The starting design is a 72-residue minibinder that rests its third and fourth helices against a hydrogenase maturation protease from an Acidimicrobiia bacterium. Every structure and binding verdict here comes from computation, not experiment.

Target sequence: MGETAVVCVGNPARSDDGVGSLIAEELSRSPVPVPVHRCNGEPGELLDLWRHLDRVILVDAVVTGRSEPGTVHVLHAGSEPLPVVSHASSHGIGVPESIELARSLQQLPGDVRLVGIEAGSLEAGTELTPAVRAAIPDAVAQILAEIEDA

Starting design: SEEISRFLAGLGDPSEDDARYMMEIVERYASPEIYENFKKLFSEFMNAKNEAEKDFYYKIMVGFARFVWAAR

The predicted pose of the binder on its target:
């Protein structure tokens, strides 16, 4: 029997792709009953972080093209097909790709939750767009709900 | 070998020839069960409906082949 953890993914130098880091900061300000890790999105690092978990809650910026920036998505990556999404990354693979990679390698935890924040900008820079910054409280509340979910 | 390491490090845009060589690498260094999963990814790549789907599966194949090589 493994454990639950939150993994906040992102590159703080790429505008809204830094939202995961700020969410990790926000979570660190209160007693969260599970470990919270930060990760730059490198697939090997992600696989190592979640190898022994029962549940992983991944937090990342997403670009679906179907929602307004700042929209908070929750996806469960169990038996459901993931939508094809793209997420600019310095490593060439985003979180949805890493989930499917892990599934195909039989390295995926049995319970995978993605809390995705729709990005407005992934250009170079450290500032979040206003819509994504405004989404942080809702994203945090959603993450805490996913931790507590049975 | 250094040849495989260089190949995997240099992977970029989708290429059917490179995908076939990744198949050879994964077949050699992964268990049969893991290789079967890679064959499914290869099929998805070859049958992709559009460029976004093709890119999606190709990126997964690259990560897979790199993982298998690193774990050998």
């Amino acid at each position: 029997m493994g454990e639950t953890a939150v993994v906040c993914v992102g590159n703080p130098a790429r505008s809204d792709d830094g939202v995961g880091s700020l969410i990790a900061e926000e979570l660190s300000r209160s007693p969260v009953p599970v470990p919270v890790h930060r990760c730059n999105g490198e697939p090997g690092e992600l696989l190592d972080l979640w190898r022994h978990l029962d549940r992983v809650i991944l937090v990342d910026a997403v670009v679906t093209g179907r929602s307004e920036p700042g929209t908070v998505h929750v996806l469960h990556a169990g038996s459901e097909p993931l939508p094809v999404v793209s997420h600019a990354s310095s490593h060439g693979i985003g979180v949805p790709e890493s989930i499917e990679l892990a599934r195909s390698l039989q390295q995926l935890p049995g319970d995978v939750r993605l809390v995705g924040i729709e990005a407005g900008s992934l250009e170079a820079g450290t500032e979040l767009t206003p819509a994504v910054r405004a989404a942080i409280p809702d994203a945090v509340a959603q993450i805490l709900a996913e931790i507590e979910d049975a | 070998s250094e040849e495989i390491s260089r190949f995997l490090a240099g992977l970029g845009d989708p290429s059917e020839d490179d995908a076939r060589y990744m198949m050879e690498i994964v077949e050699r260094y992964a268990s049969p069960e893991i290789y079967e999963n890679f064959k499914k990814l290869f099929s998805e790549f070859m049958n992709a409906k559009n460029e976004a789907e093709k890119d999606f599966y190709y990126k997964i194949m690259v990560g897979f082949a790199r993982f298998v090589w690193a774990a050998r």

From the binder's helix 4, Phe56, Ile60, Phe64 and Phe67 line the target helix running from Pro96 to Leu105, while Lys59 meets Gly92 in a target loop. From helix 3, Glu33 hydrogen-bonds to the target's Gln106, Ile34 touches Leu105 and Gln106, and Asn37 hydrogen-bonds to the backbone of Ser104. Each mutant is made from, and compared with, the current lead, initially this design.

Problem: What does p.Asn37Tyr/p.Glu53Trp/p.Ile60Asn do? The binder's Asn37 bonds to the target's Ser104, Glu53 grazes Val84, and Ile60 sits against Glu97, Glu100 and Leu101.

Solution: The mutant ranks far lower, with no reliable pose. Removing a hydrogen-bonding amide or making a central hydrophobic position polar could each be costly, but the edits cannot be separated.

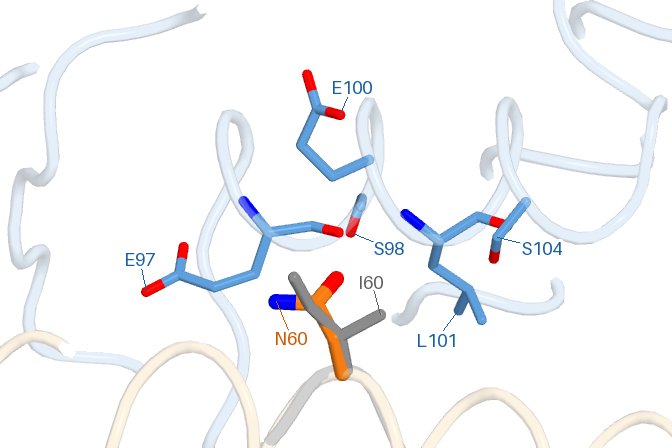
The p.Ile60Asn edit, overlaid on the starting pose near Glu97, Glu100 and Leu101, with the old side chain gray, the new one orange and target residues blue. Dashes in these pictures mark polar contacts in a single prediction; the discussion ignores those that don't recur across predictions.

Problem: Neither Met23 in binder helix 2 nor Glu44 in helix 3 keeps contact with the target. How does p.Met23Lys/p.Glu44Lys fare?

Solution: It is a better predicted binder and becomes the current lead. Neither lysine engages the target, and binder Lys59 loses touch with Gly92, so contacts do not explain the gain. Added positive charge may suit this acidic target.

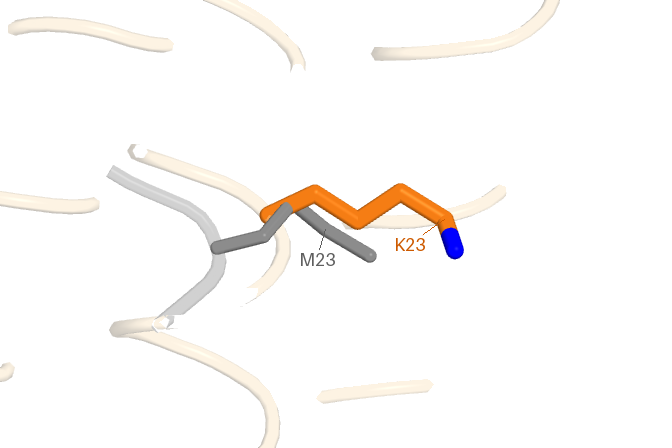
The p.Met23Lys edit, with no target residue close enough to draw.

Problem: Binder Leu41 brushes the target's Ser104, Glu53 brushes Val84, and Ile60 meets Glu97, Glu100 and Leu101. What follows from p.Leu41Gln/p.Glu53Asp/p.Ile60Leu?

Solution: This mutant is expected to be a much weaker binder and cannot be placed confidently. Ile60 has the most contact to lose, making it a suspect, though not an isolated one.

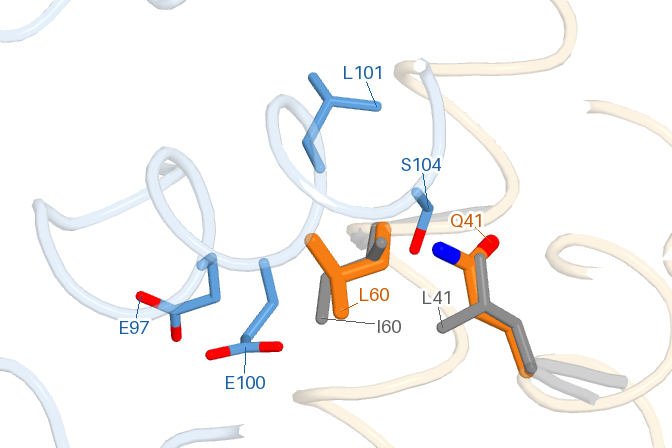
The p.Ile60Leu and p.Leu41Gln edits, overlaid on the earlier pose beside target Glu97, Glu100, Leu101 and Ser104.

Problem: What happens when p.Phe56Tyr adds a hydroxyl to the binder ring lying against the target's Val84, Pro96 and Glu97?

Solution: The edit is predicted to be harmless, ranking about level, and is not kept. Tyr56 retains only Glu97, suggesting some leeway in how this ring sits.

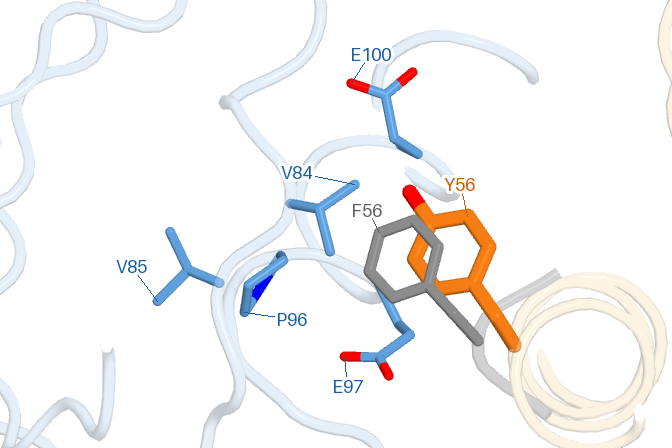
The p.Phe56Tyr edit beside target Val84, Pro96, Glu97 and Glu100.

Problem: How does p.Ile60Leu behave alone, at the binder position facing the target's Glu97, Glu100 and Leu101?

Solution: It is computed to be strongly unfavorable, leaving no trustworthy pose. Leucine matches isoleucine in size and hydrophobicity but branches farther from the backbone, so shape probably matters here. This edit could by itself account for the earlier triple mutant containing it.

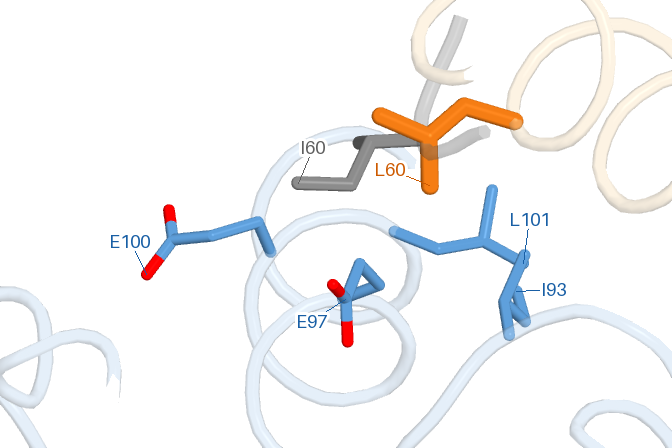
The p.Ile60Leu edit among target Ile93, Glu97, Glu100 and Leu101.

Problem: Binder Glu33 bonds to the target's Gln106, Leu41 skims Ser104, and Phe67 rests on Leu105 and Gln107. Where does p.Glu33Ile/p.Leu41Ile/p.Phe67Glu rank?

Solution: It ranks far lower, and its placement is uncertain. Isoleucine cannot make the side-chain hydrogen bond, and glutamate would put a charge against a leucine. Either may contribute.

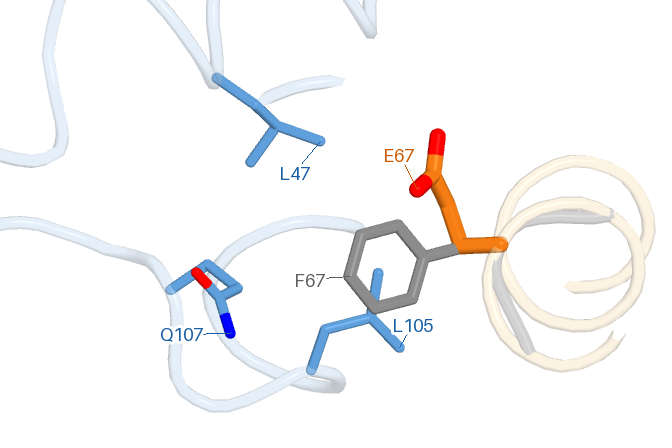
The p.Phe67Glu edit, overlaid on the earlier pose near target Leu47, Leu105 and Gln107.

Problem: What is the effect of p.Glu3Ile, in binder helix 1, where the glutamate has no lasting target contact?

Solution: The edit is predicted to be helpful and is carried forward. Ile3 makes no steady contact either, but binder Leu11 now reaches the target's Gly92 and Ile93, and Lys59 reaches Glu97. The effect seems indirect, perhaps through how the binder settles or through its reduced negative charge.

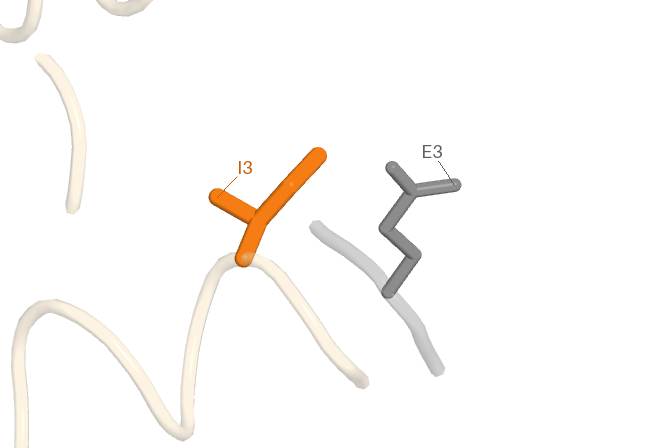
The p.Glu3Ile edit, with the old binder overlaid on the new pose and no target residue within drawing range.

Problem: Binder Ile34 touches the target's Leu105 and Gln106; Phe56 covers Val84, Pro96, Glu97 and Glu100; and Ile60 meets Glu97, Glu100 and Leu101. What comes of trimming all three with p.Ile34Val/p.Phe56Leu/p.Ile60Val?

Solution: The mutant is a far poorer predicted binder, without a dependable pose. Shrinking three packing residues together plausibly leaves gaps, though no single edit can be blamed.

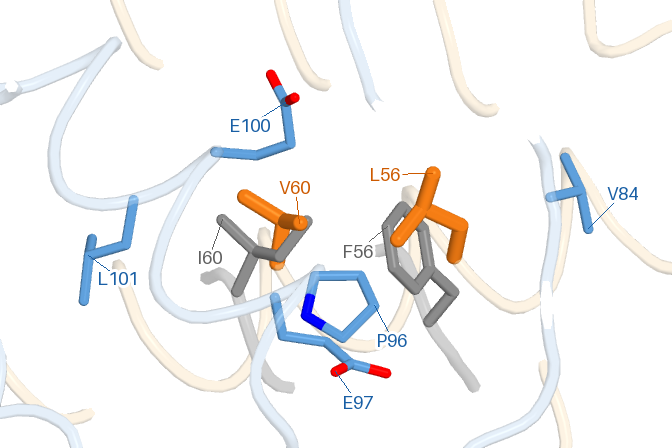
The p.Phe56Leu and p.Ile60Val edits beside target Val84, Pro96, Glu97, Glu100 and Leu101.

Problem: The binder's Phe67 now lies against the target's Leu47, Leu105 and Gln107. What does p.Phe67Ile change?

Solution: The ranking stays about the same, and the current lead keeps phenylalanine. Ile67 settles against Leu101 and Leu105, so this leucine-rich patch apparently accepts a hydrophobic side chain without a ring.

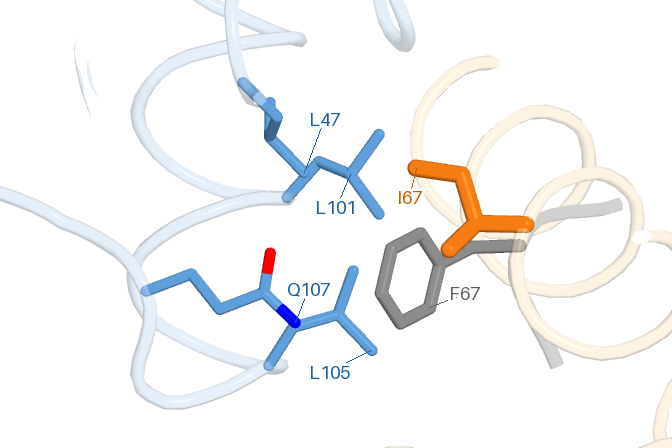
The p.Phe67Ile edit with target Leu47, Leu101, Leu105 and Gln107.

Problem: How does p.Glu33Met/p.Leu41Ile compare, given the binder's hydrogen bond from Glu33 to Gln106 and the light touch of Leu41 on Ser104?

Solution: It is expected to be a much weaker binder, and no convincing pose emerges. Methionine offers length without the carboxylate, while isoleucine is less suited to a helix than leucine. Either could matter.

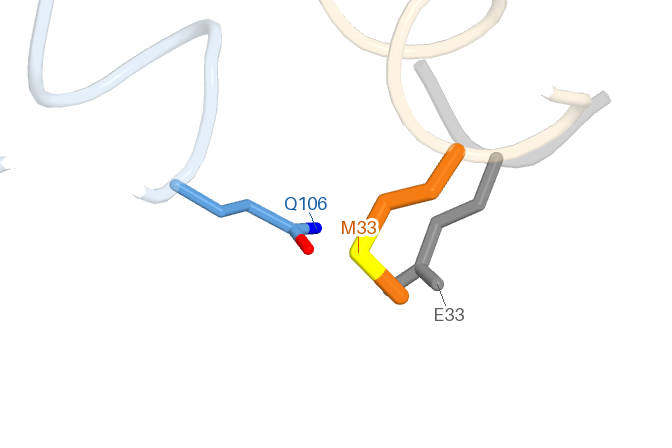
The p.Glu33Met edit, overlaid on the earlier pose beside target Gln106.

Problem: Binder Lys59 hydrogen-bonds to the target's Gly92 backbone and touches Ile93 and Glu97. Glu33 bonds to Gln106, and Phe67 meets Leu47, Leu105 and Gln107. What about p.Glu33His/p.Lys59Arg/p.Phe67Tyr?

Solution: The combination is computed to be very unfavorable, with no credible placement. Arginine keeps the charge but has a bulkier tip, tyrosine brings a hydroxyl toward leucines, and histidine removes a negative charge. Their separate effects are unknown.

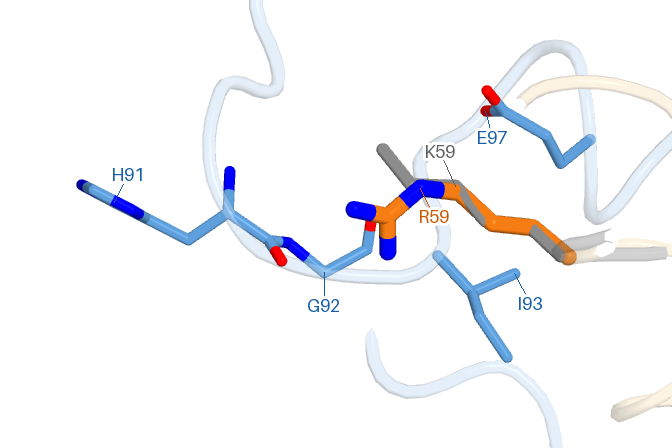
The p.Lys59Arg edit, overlaid on the earlier pose near target His91, Gly92, Ile93 and Glu97.

Problem: What does p.Phe56Trp/p.Lys59His do where binder Phe56 spans the target's Val84, Pro96, Glu97 and Glu100, and Lys59 reaches Gly92, Ile93 and Glu97?

Solution: It ranks far lower and yields no reliable pose. Tryptophan may be too large, or the shorter, mostly neutral histidine may fail to replace lysine at the target loop.

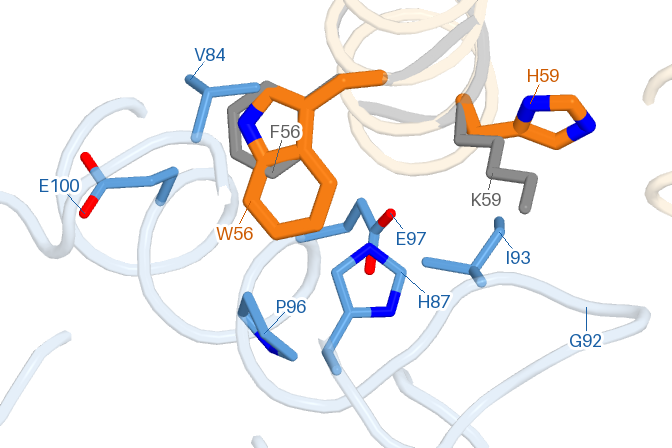
The p.Phe56Trp and p.Lys59His edits, overlaid on the earlier pose by target Val84, Gly92, Ile93, Pro96 and Glu97.

Problem: How does the single edit p.Glu33Thr affect the binder, whose glutamate hydrogen-bonds to the target's Gln106?

Solution: It is predicted to be very harmful. Thr33 only grazes Gln106 and the pose shifts, with binder Leu11 leaving Gly92 and Ile93 and Ile34 leaving Gln106. Glutamate's combination of reach and polarity may help position the binder, which would also fit the other mutants at this position.

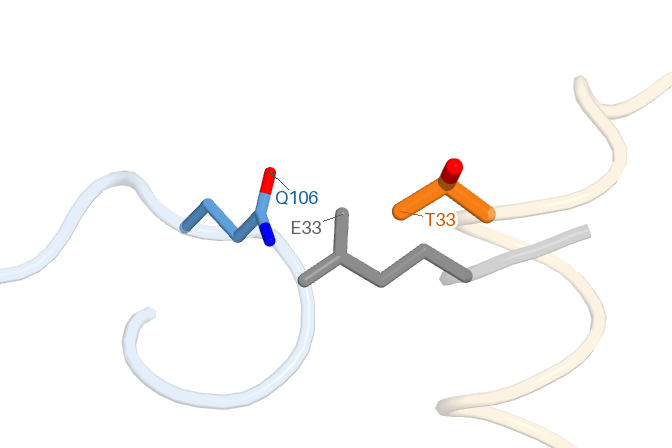
The p.Glu33Thr edit beside target Gln106.

Problem: What results from p.Glu33Arg/p.Leu41Gly/p.Lys59Leu, which replaces the binder's hydrogen-bonding partners for Gln106 and Gly92 and a faint contact with Ser104?

Solution: This is a much poorer predicted binder whose position is unresolved. Charge reversal at 33, a helix-loosening glycine at 41 and the missing amine at 59 are all plausible causes.

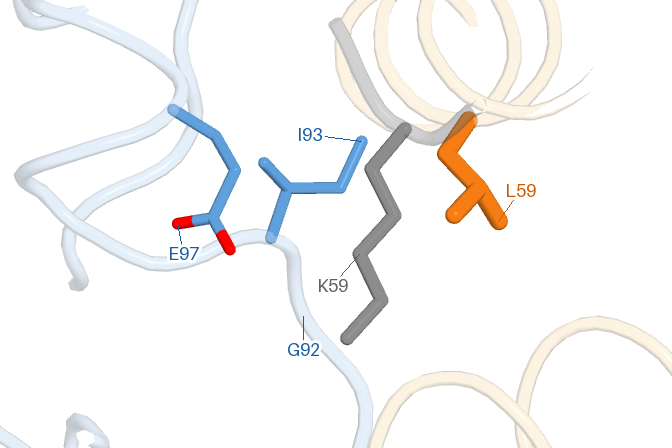
The p.Lys59Leu edit with target Gly92, Ile93 and Glu97.

Problem: Asn50, in a binder loop, has no steady target contact. In helix 4, Gly63 just skims the target's Ile93 and Leu101, while Phe64 rests on Leu101, Ser104 and Leu105. How does p.Asn50Asp/p.Gly63Tyr/p.Phe64Val fare?

Solution: It is expected to be a stronger binder and becomes the current lead. Tyr63 nestles against Pro43, Ile93 and Leu101 and hydrogen-bonds to the His91 backbone. Val64 keeps only Leu101, and Asp50 stays clear of the target.

Elsewhere, binder Phe56 gains Pro81 and Phe67 gains Gly44, while Leu11 loses Ile93, Ile34 loses Gln106, and Glu33 touches Gln106 without its hydrogen bond, so that bond appears dispensable here. Tyrosine probably fills space that glycine leaves empty, perhaps with valine making room, but no mutant isolates either edit.

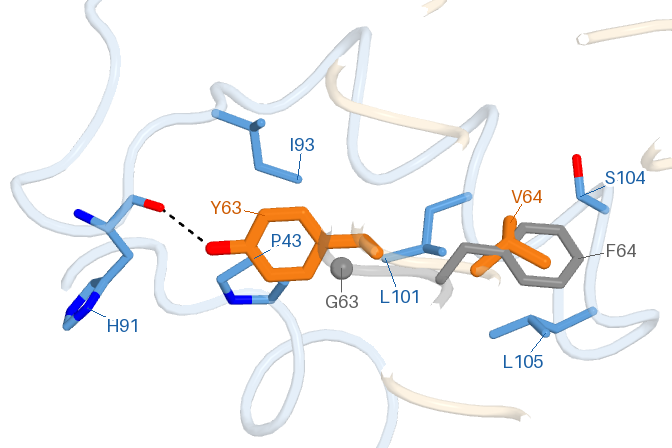
The p.Gly63Tyr and p.Phe64Val edits among target Pro43, His91, Ile93, Leu101, Ser104 and Leu105.

Problem: What does p.Ile60Tyr do in place of the binder isoleucine that meets the target's Glu97, Glu100 and Leu101?

Solution: The edit is computed to be strongly unfavorable, and the pose becomes uncertain. A large ring probably cannot fit a spot that already seems selective for isoleucine's shape.

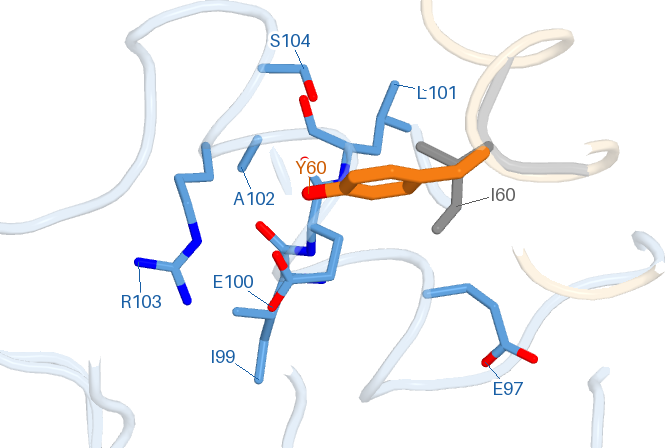
The p.Ile60Tyr edit, overlaid on the earlier pose against target Glu97, Glu100, Leu101 and Ser104.

The best design overall carries p.Glu3Ile/p.Met23Lys/p.Glu44Lys/p.Asn50Asp/p.Gly63Tyr/p.Phe64Val. It ranks far higher than the start, and its interface is predicted with confidence.

Final design: SEIISRFLAGLGDPSEDDARYMKEIVERYASPEIYENFKKLFSKFMNAKDEAEKDFYYKIMVYVARFVWAAR

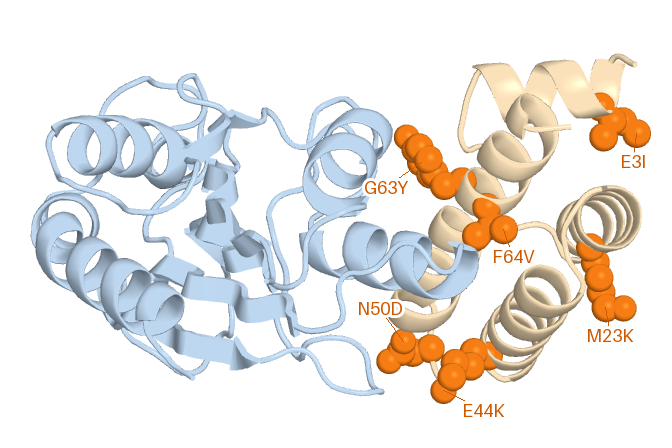
The final complex, with the target pale blue, the binder pale orange and side chains that differ from the start as orange spheres.

For this target, the predictions favor a hydrophobic face on binder helix 4, centered on isoleucine at 60 against the target's Glu97, Glu100 and Leu101. Position 56 accepts phenylalanine or tyrosine near Glu97, and position 67 accepts phenylalanine or isoleucine by Leu105. Tyrosine at 63, tested together with valine at 64 and aspartate at 50, adds packing and a backbone hydrogen bond at the target's His91–Ile93 loop.

Around that core, the favored design keeps Lys59 and Leu11 by the target's Gly92, Asn37 bonded to the Ser104 backbone, Ile34 on Leu105 and Glu33 beside Gln106. Edits away from the interface that make the binder less negative may also help. The clearest things to avoid are leucine or tyrosine at 60 and threonine at 33. Replacing Asn37, Leu41 or Lys59, or putting glutamate at 67, also merits caution, though those edits rank poorly only in combinations and are never tested alone.